# Substitutions in a minibinder against a WbuC cupin protein

The target is a cupin fold metalloprotein of the WbuC family, and the sequence used may cover just one domain of it.

Target sequence: MSRVELINQAMLAELSAGAASSPRLRKNLNFHPANESPCHRMLNALQPGTYVQPHCHTEAGKDESIVVLSGKFGCLIFDEAGKVIQACTLQAGGENSGINIPLGVFHSLVALAPDSVFFESKQGPWSPLAEHERGAWAPREGEAGWQDYLAFMLSHF

Starting binder, 90 residues: ESFQERMARKLDEGLREAGLGSVDEDFDISQMDTDGLIHLFEVAIEAYEETANDGSVSPSERRLAASMARRNRVYLARNLRKRAREAAAR

Here is the predicted structure of the unmutated complex.
Amino acid sequence: MSRVELINQAMLAELSAGAASSPRLRKNLNFHPANESPCHRMLNALQPGTYVQPHCHTEAGKDESIVVLSGKFGCLIFDEAGKVIQACTLQAGGENSGINIPLGVFHSLVALAPDSVFFESKQGPWSPLAEHERGAWAPREGEAGWQDYLAFMLSHF
Amino acid sequence: ESFQERMARKLDEGLREAGLGSVDEDFDISQMDTDGLIHLFEVAIEAYEETANDGSVSPSERRLAASMARRNRVYLARNLRKRAREAAAR
Repeated sequence: MSRVELINQAMLAELSAGAASSPRLRKNLNFHPANESPCHRMLNALQPGTYVQPHCHTEAGKDESIVVLSGKFGCLIFDEAGKVIQACTLQAGGENSGINIPLGVFHSLVALAPDSVFFESKQGPWSPLAEHERGAWAPREGEAGWQDYLAFMLSHF
Repeated sequence: ESFQERMARKLDEGLREAGLGSVDEDFDISQMDTDGLIHLFEVAIEAYEETANDGSVSPSERRLAASMARRNRVYLARNLRKRAREAAAR
């Protein structure tokens, strides 16, 4: 039986600490009980240096909303050729607290402060990204050039 | 070897030596008591500092490693204080 959980400072701090001690510099916390759940709600903690390959979601229902709870993020929107067409900062209590990303829109996030956490929702079930959903202009996580590409993304902020 | 691969190797080795498991996707920090967390952060600090001082690693990766070592020192200090408080309450 699921129990009521507060999204509180301790939960955010613990998740951010987990991200800092993880090789990928990020850590998620799923509130949905399984990948097959119809409604995915999760927290994502990123530390500075985390690389998120630009990507989109094209399956019906996989559009997503992101709301920042702590720290600060830069969000980039790309066209299909990899040109940055929008850059915005997201921060709890700031001018922009979150972003709603429609299907087919290529995007990425960079952590602009330590201990940055956002809440994300989208439809399940979970599935891996298809090749056409990955930004072909950008390296995959761990591929040669990923550090330079992260620096390029950061330069917009 | 990517930064992520290097850090996964170093963290996994250190965590195994400490009896804490591995850094795979199932690694769950929420299951650790205060002593376990202290060991985790000590392992992570050592791994990041080794990388930060490795002349064969790019300057940008060395700076990232140094930054993450500092973050883990914050968490270590927090948990050391927590352990001291728990000991005083016994």

The site comprises a helical stretch of the target from A17 to S21, the following segment through P23, L25 and K27, and nearby surface around Q47, D115 and W146. The starting binder meets it with three helices and the loop after helix 1. All structures and binding effects described here are computed predictions, not measurements.

Round 1. The starting binder takes L to T at position 11 and Y to W at position 75. L11, in helix 1, rests on target P23, while Y75, in helix 3, lies against target A17 and A20 and hydrogen-bonds to Q47 and D115. If both are introduced, the predicted verdict is a large impairment, and they are dropped. No reliable bound arrangement emerges. Lost nonpolar contact or lost tyrosine hydrogen bonds could each be responsible.

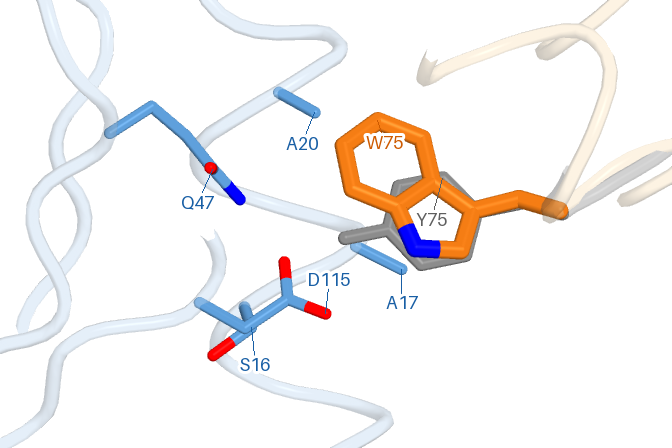
Y to W at position 75, overlaid on the earlier pose, with the old side chain gray, the new one orange, and target A17, A20, Q47 and D115 blue. Here and below, any dashes link polar atoms that lie close in one sampled model; the discussion ignores those that don't recur across predictions.

Round 2. The substitutions are L to Y at position 11 and I to N at position 29. L11 touches target P23, and the loop residue I29 touches target A17 and G18. Under this pair, predicted affinity falls sharply, so the start remains the running best. The variant cannot be placed with confidence. Tyrosine may be too bulky beside P23, although the two effects are not separated.

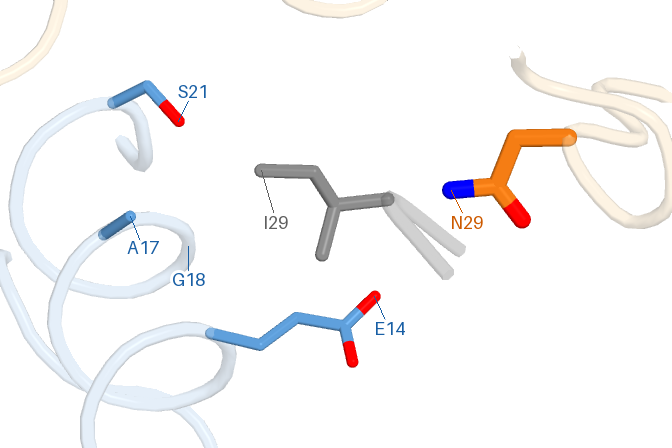
I to N at position 29, overlaid on the earlier pose, near target E14, A17, G18 and S21.

Round 3. Helix 2 takes Y to I at position 48, where tyrosine hydrogen-bonds to the backbone of target A20. This is expected to leave the binder holding far less tightly, and it is not kept. No dependable complex is obtained. A short, branched side chain probably cannot fill the space an aromatic ring occupies.

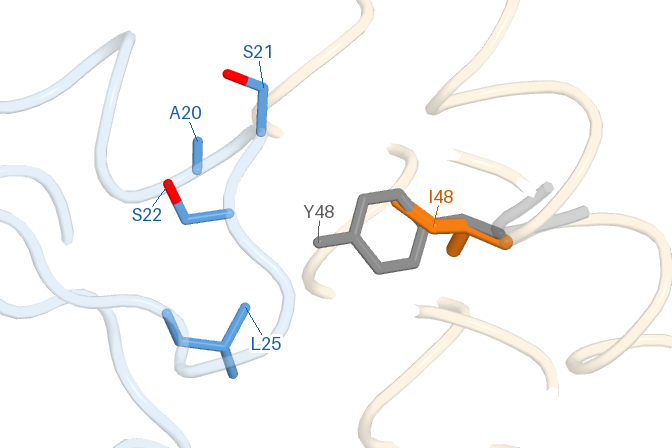
Y to I at position 48, overlaid on the earlier pose, near target A20, S21, S22 and L25.

Round 4. Q to F at position 4 accompanies R to F at position 71. Q4, in helix 1, contacts target P23, R24 and W146; R71, in helix 3, touches target P114 and forms a salt bridge with D115. This binder is a much weaker predicted hit than the running best and is discarded. Its placement is uncertain. Rigid nonpolar rings may suit these partly charged surroundings poorly, but neither substitution is tested alone.

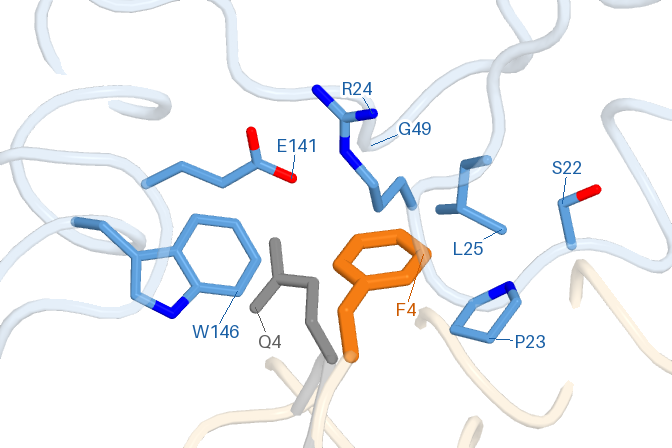
Q to F at position 4, overlaid on the earlier pose, near target P23, R24, E141 and W146.

Round 5. Helix 2 takes L to K at position 37, where leucine has no lasting contact with the target. With lysine introduced, the computed verdict is a large improvement, and the variant becomes the running best. K37 forms a salt bridge with target E14. Its long, positive side chain likely exploits an acidic group that leucine cannot pair with.

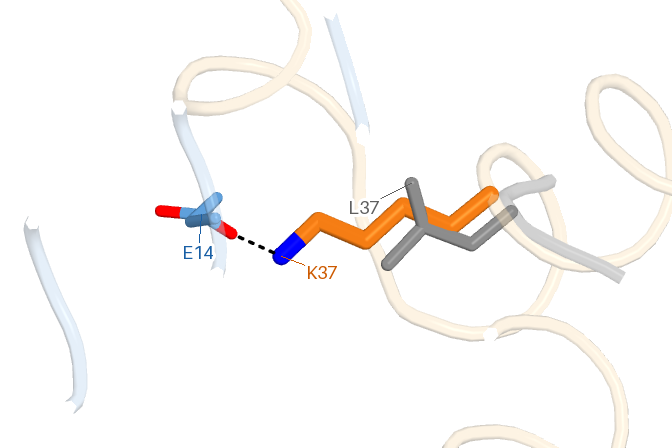
L to K at position 37, with target E14.

Round 6. S to D at position 58 accompanies E to I at position 61. The loop residue S58 grazes target Q147, and E61, in helix 3, lies against Q147 and hydrogen-bonds to it. Under these substitutions, modelled affinity holds about steady, and neither is adopted. D58 makes no stable contact, I61 still touches Q147, and binder F3 and I29 gain contacts with target L25 and E14, respectively. The hydrogen bond appears dispensable or compensated.

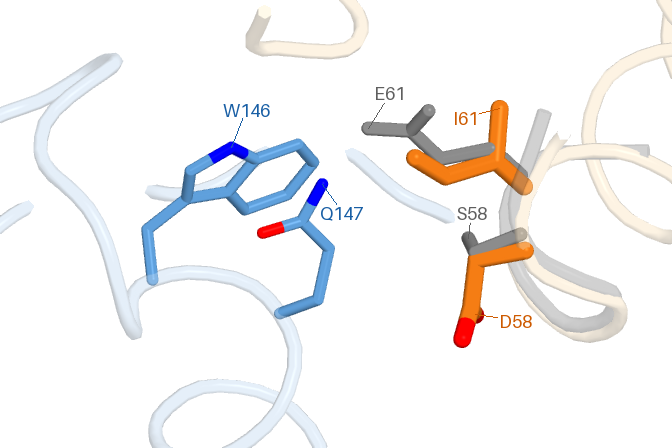
S to D at position 58 and E to I at position 61, with target W146 and Q147.

Round 7. Helix 3 takes S to L at position 60, where serine only brushes target Q147. The prediction leaves the binder holding about as tightly, and the running best stands. L60 finds no steady partner. Binder I29 gains contact with target E14, while binder E25 loses a backbone hydrogen bond to target K27. In this pose, serine seems to contribute little.

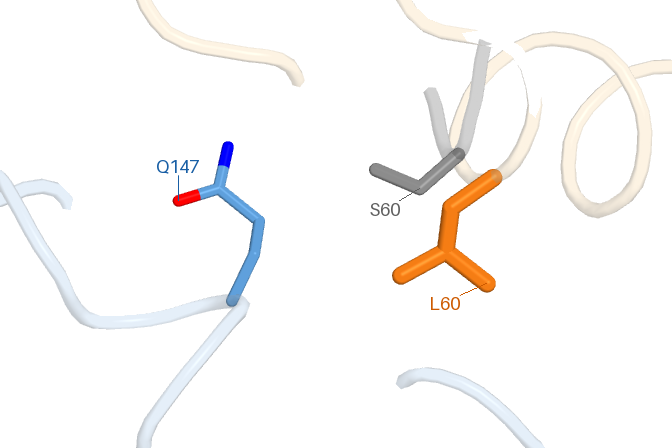
S to L at position 60, with target Q147.

Round 8. The substitutions are Y to F at position 48 and M to N at position 68. Y48 hydrogen-bonds to the target A20 backbone, and M68, in helix 3, touches target A20, L25 and Q47. This binder is a stronger predicted hit than the running best and replaces it. F48 and N68 both rest on target L25. Among other shifts, binder Q4 gains contact with target E141, and binder E61 loses its hydrogen bond to target Q147. The ring at 48 appears to matter more than its hydroxyl, though neither substitution can be credited alone.

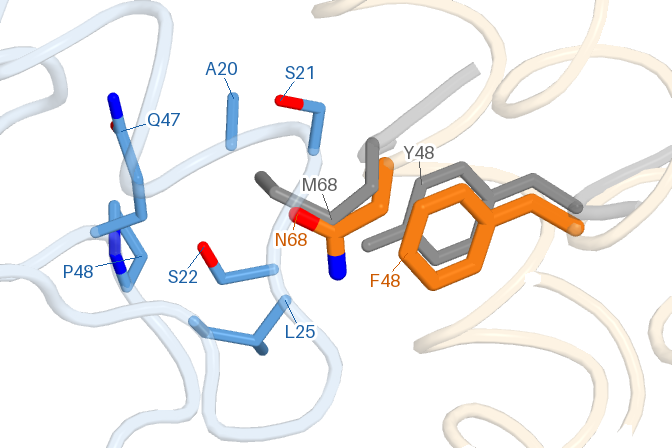
Y to F at position 48 and M to N at position 68, with target A20, L25 and Q47.

Round 9. Helix 2 takes F to Q at position 41, where the ring covers target A17. If glutamine is introduced, the predicted result is a large impairment, so F41 stays. Q41 only skims target S21. Binder N72 gains a hydrogen bond to S21, but binder L11, I29 and R71 lose contacts. A polar amide is probably a poor cover for the alanine methyl group.

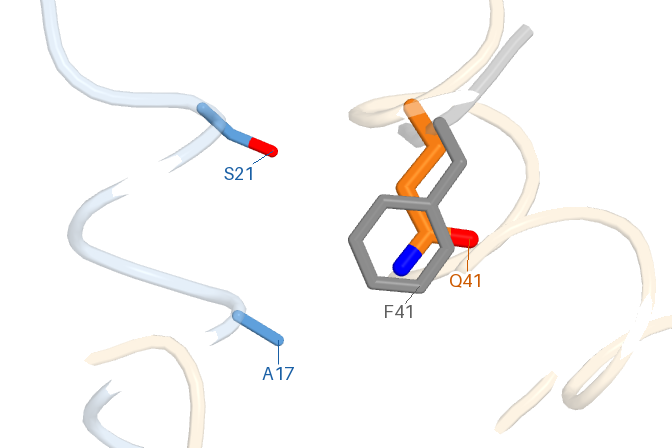
F to Q at position 41, with target A17 and S21.

Round 10. The substitution is N to D at position 68, where asparagine sits against target L25. Under this change, computed affinity drops steeply, and N68 is retained. No trustworthy bound pose results. Since the side chains are similar in shape, the likely cost is placing a negative charge against leucine.

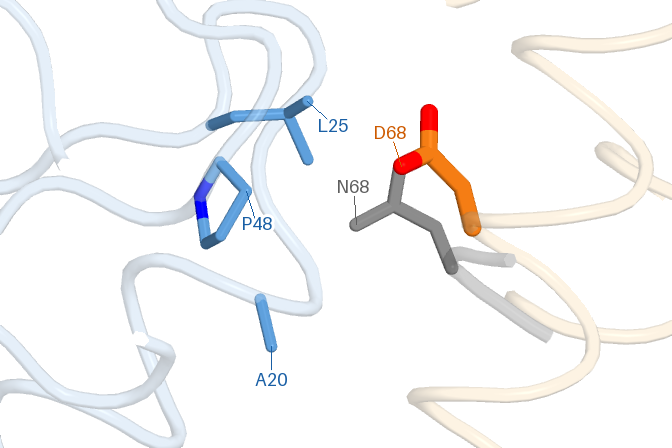
N to D at position 68, with target A20, L25 and P48.

Round 11. The binder loop takes I to K at position 29, where isoleucine now touches target E14, A17 and G18. The binder is expected to hold about as tightly, and lysine is not adopted. K29 has no persistent contact. Binder L40 loses target S21, while binder N68 gains a hydrogen bond to the target A20 backbone. The isoleucine contacts seem not to be essential.

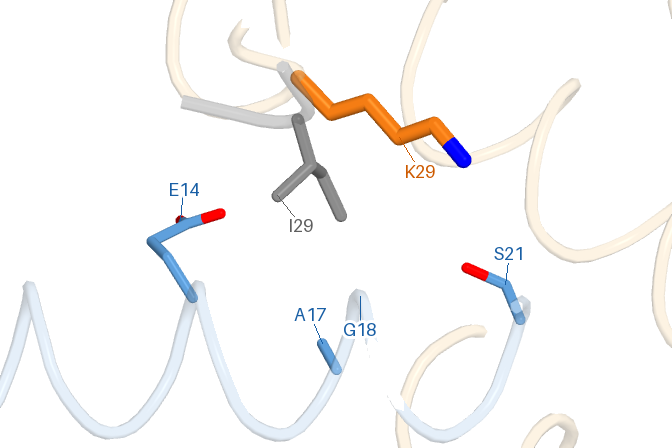
I to K at position 29, with target E14, A17, G18 and S21.

Round 12. Q to K at position 4 accompanies N to G at position 72. Q4 contacts target R24 and E141; N72, in helix 3, touches target A20 and hydrogen-bonds to its backbone. This binder is a far weaker predicted hit than the running best and is set aside. It has no well-defined placement. Glycine removes the bonding side chain and may loosen the helix, while lysine may be repelled by R24; either could account for the loss.

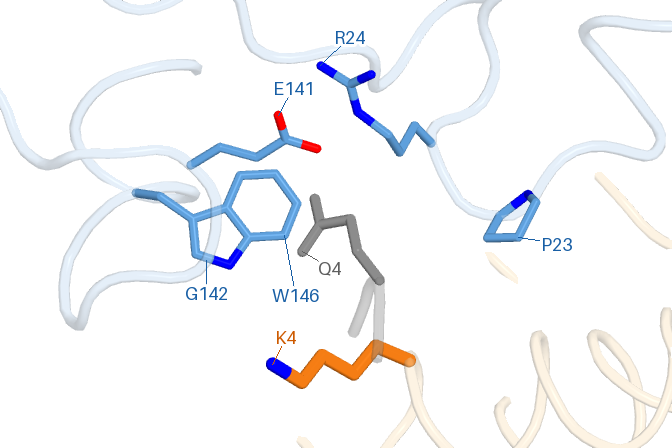
Q to K at position 4, overlaid on the earlier pose, near target R24, E141 and W146.

Round 13. Helix 2 takes F to G at position 48, where the ring meets target L25. If glycine is introduced, the modelled verdict is impairment, and F48 remains. G48 makes no regular contact, and helix 1 contacts rearrange, with binder F3 and Q4 now touching L25. This again suggests that position 48 favors an aromatic ring.

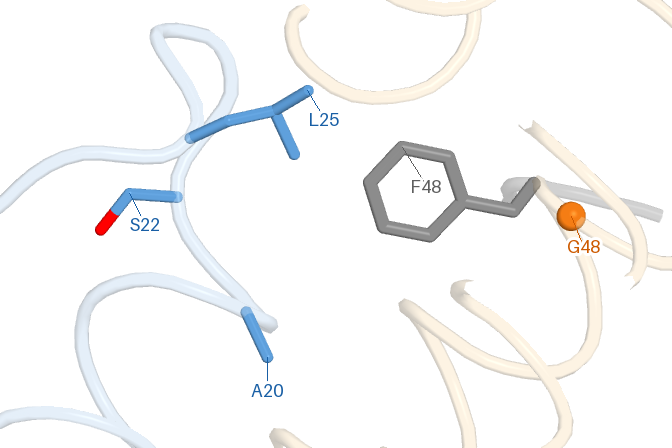
F to G at position 48, with target A20, S22 and L25.

Round 14. The binder loop takes S to F at position 30, where serine makes marginal contact with target E14. Under this substitution, predicted affinity rises, giving a new running best. F30 lies against target M11, E14, L15 and L29, and binder K37 adds packing against E14. The ring probably buries a largely hydrophobic patch beyond the reach of serine.

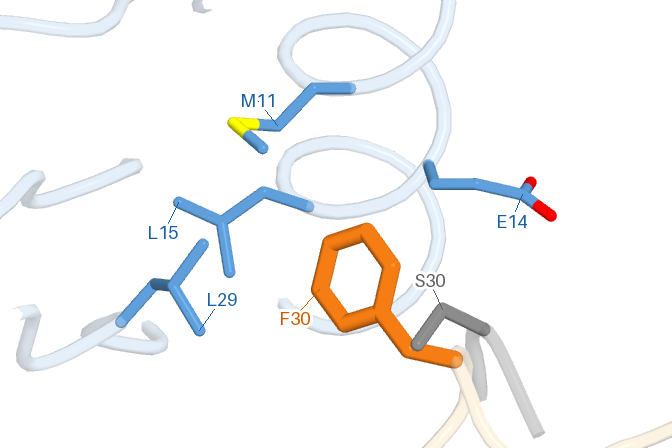
S to F at position 30, with target M11, E14, L15 and L29.

Round 15. S to L at position 60 recurs, with serine now hydrogen-bonded to target Q147. The change is predicted to leave the binder holding less tightly, so S60 stays. L60 touches target A151 instead. Binder F27 gains contacts, but binder S2, F3 and L64 lose theirs with target G142, W146 and L25, respectively. The difference from round 7 may arise because serine now has a hydrogen bond to lose.

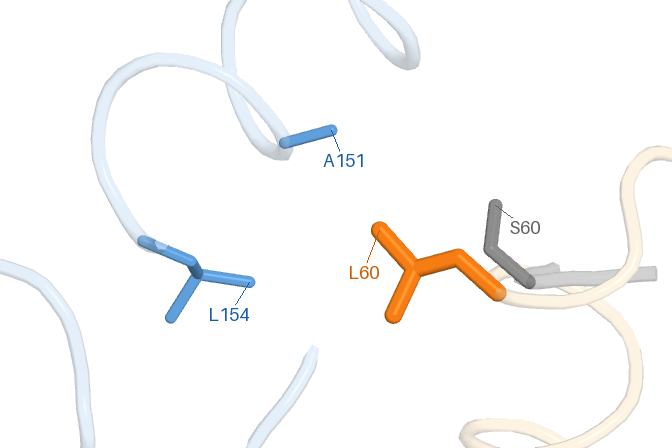
S to L at position 60, with the old binder overlaid on the new pose, near target A151 and L154.

Round 16. Helix 3 takes S to T at position 67, where serine does not consistently reach the target. This binder is a predicted hit comparable to the running best, which is retained. T67 likewise has no stable contact. Binder N72 gains target S21, and binder R71 loses target P48. A conservative change outside the interface plausibly matters little.

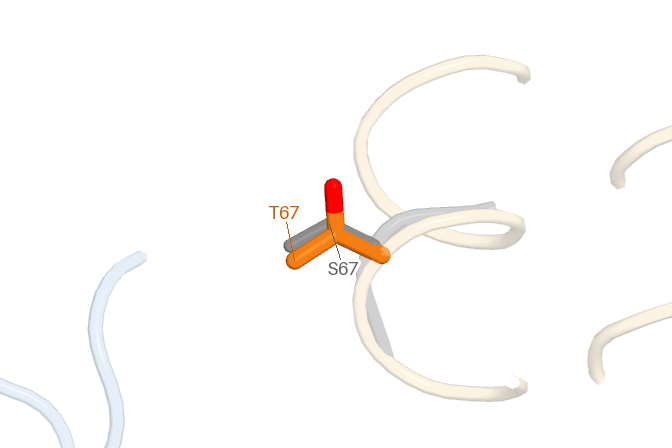
S to T at position 67, with no target residue close enough to be drawn.

The best design overall carries L to K at position 37, Y to F at position 48, M to N at position 68 and S to F at position 30. It is predicted to bind far better than the start, and its interface is modelled with confidence.

Final sequence: ESFQERMARKLDEGLREAGLGSVDEDFDIFQMDTDGKIHLFEVAIEAFEETANDGSVSPSERRLAASNARRNRVYLARNLRKRAREAAAR

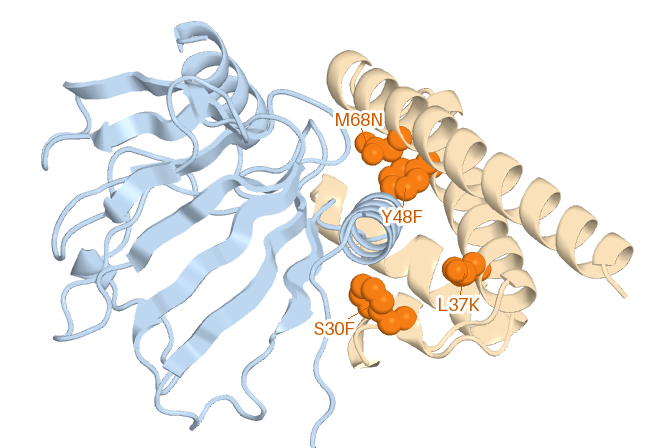
The whole final complex, with the target pale blue, the binder pale orange, and side chains that differ from the start as orange spheres.

For this target, the predictions favor aromatic binder side chains on nonpolar surface: F30 on the patch formed by target M11, L15 and L29, F41 on target A17, and F48 on target L25. They also favor a positive charge at binder position 37, opposite target E14, an uncharged residue at 68, and serine at 60 where it can hydrogen-bond to target Q147.

Binder L11 supplies nonpolar contact with target P23, Q4 and R71 provide long polar side chains, N72 hydrogen-bonds to the target A20 backbone, and Y75 to target Q47 and D115. The predictions support keeping these, with less certainty because each is changed only as part of a pair. Binder positions 29, 58, 61 and 67 tolerate at least one alternative. The predictions disfavor removing the ring at 41 or 48, placing a negative charge at 68, and replacing a hydrogen-bonded S60 with leucine.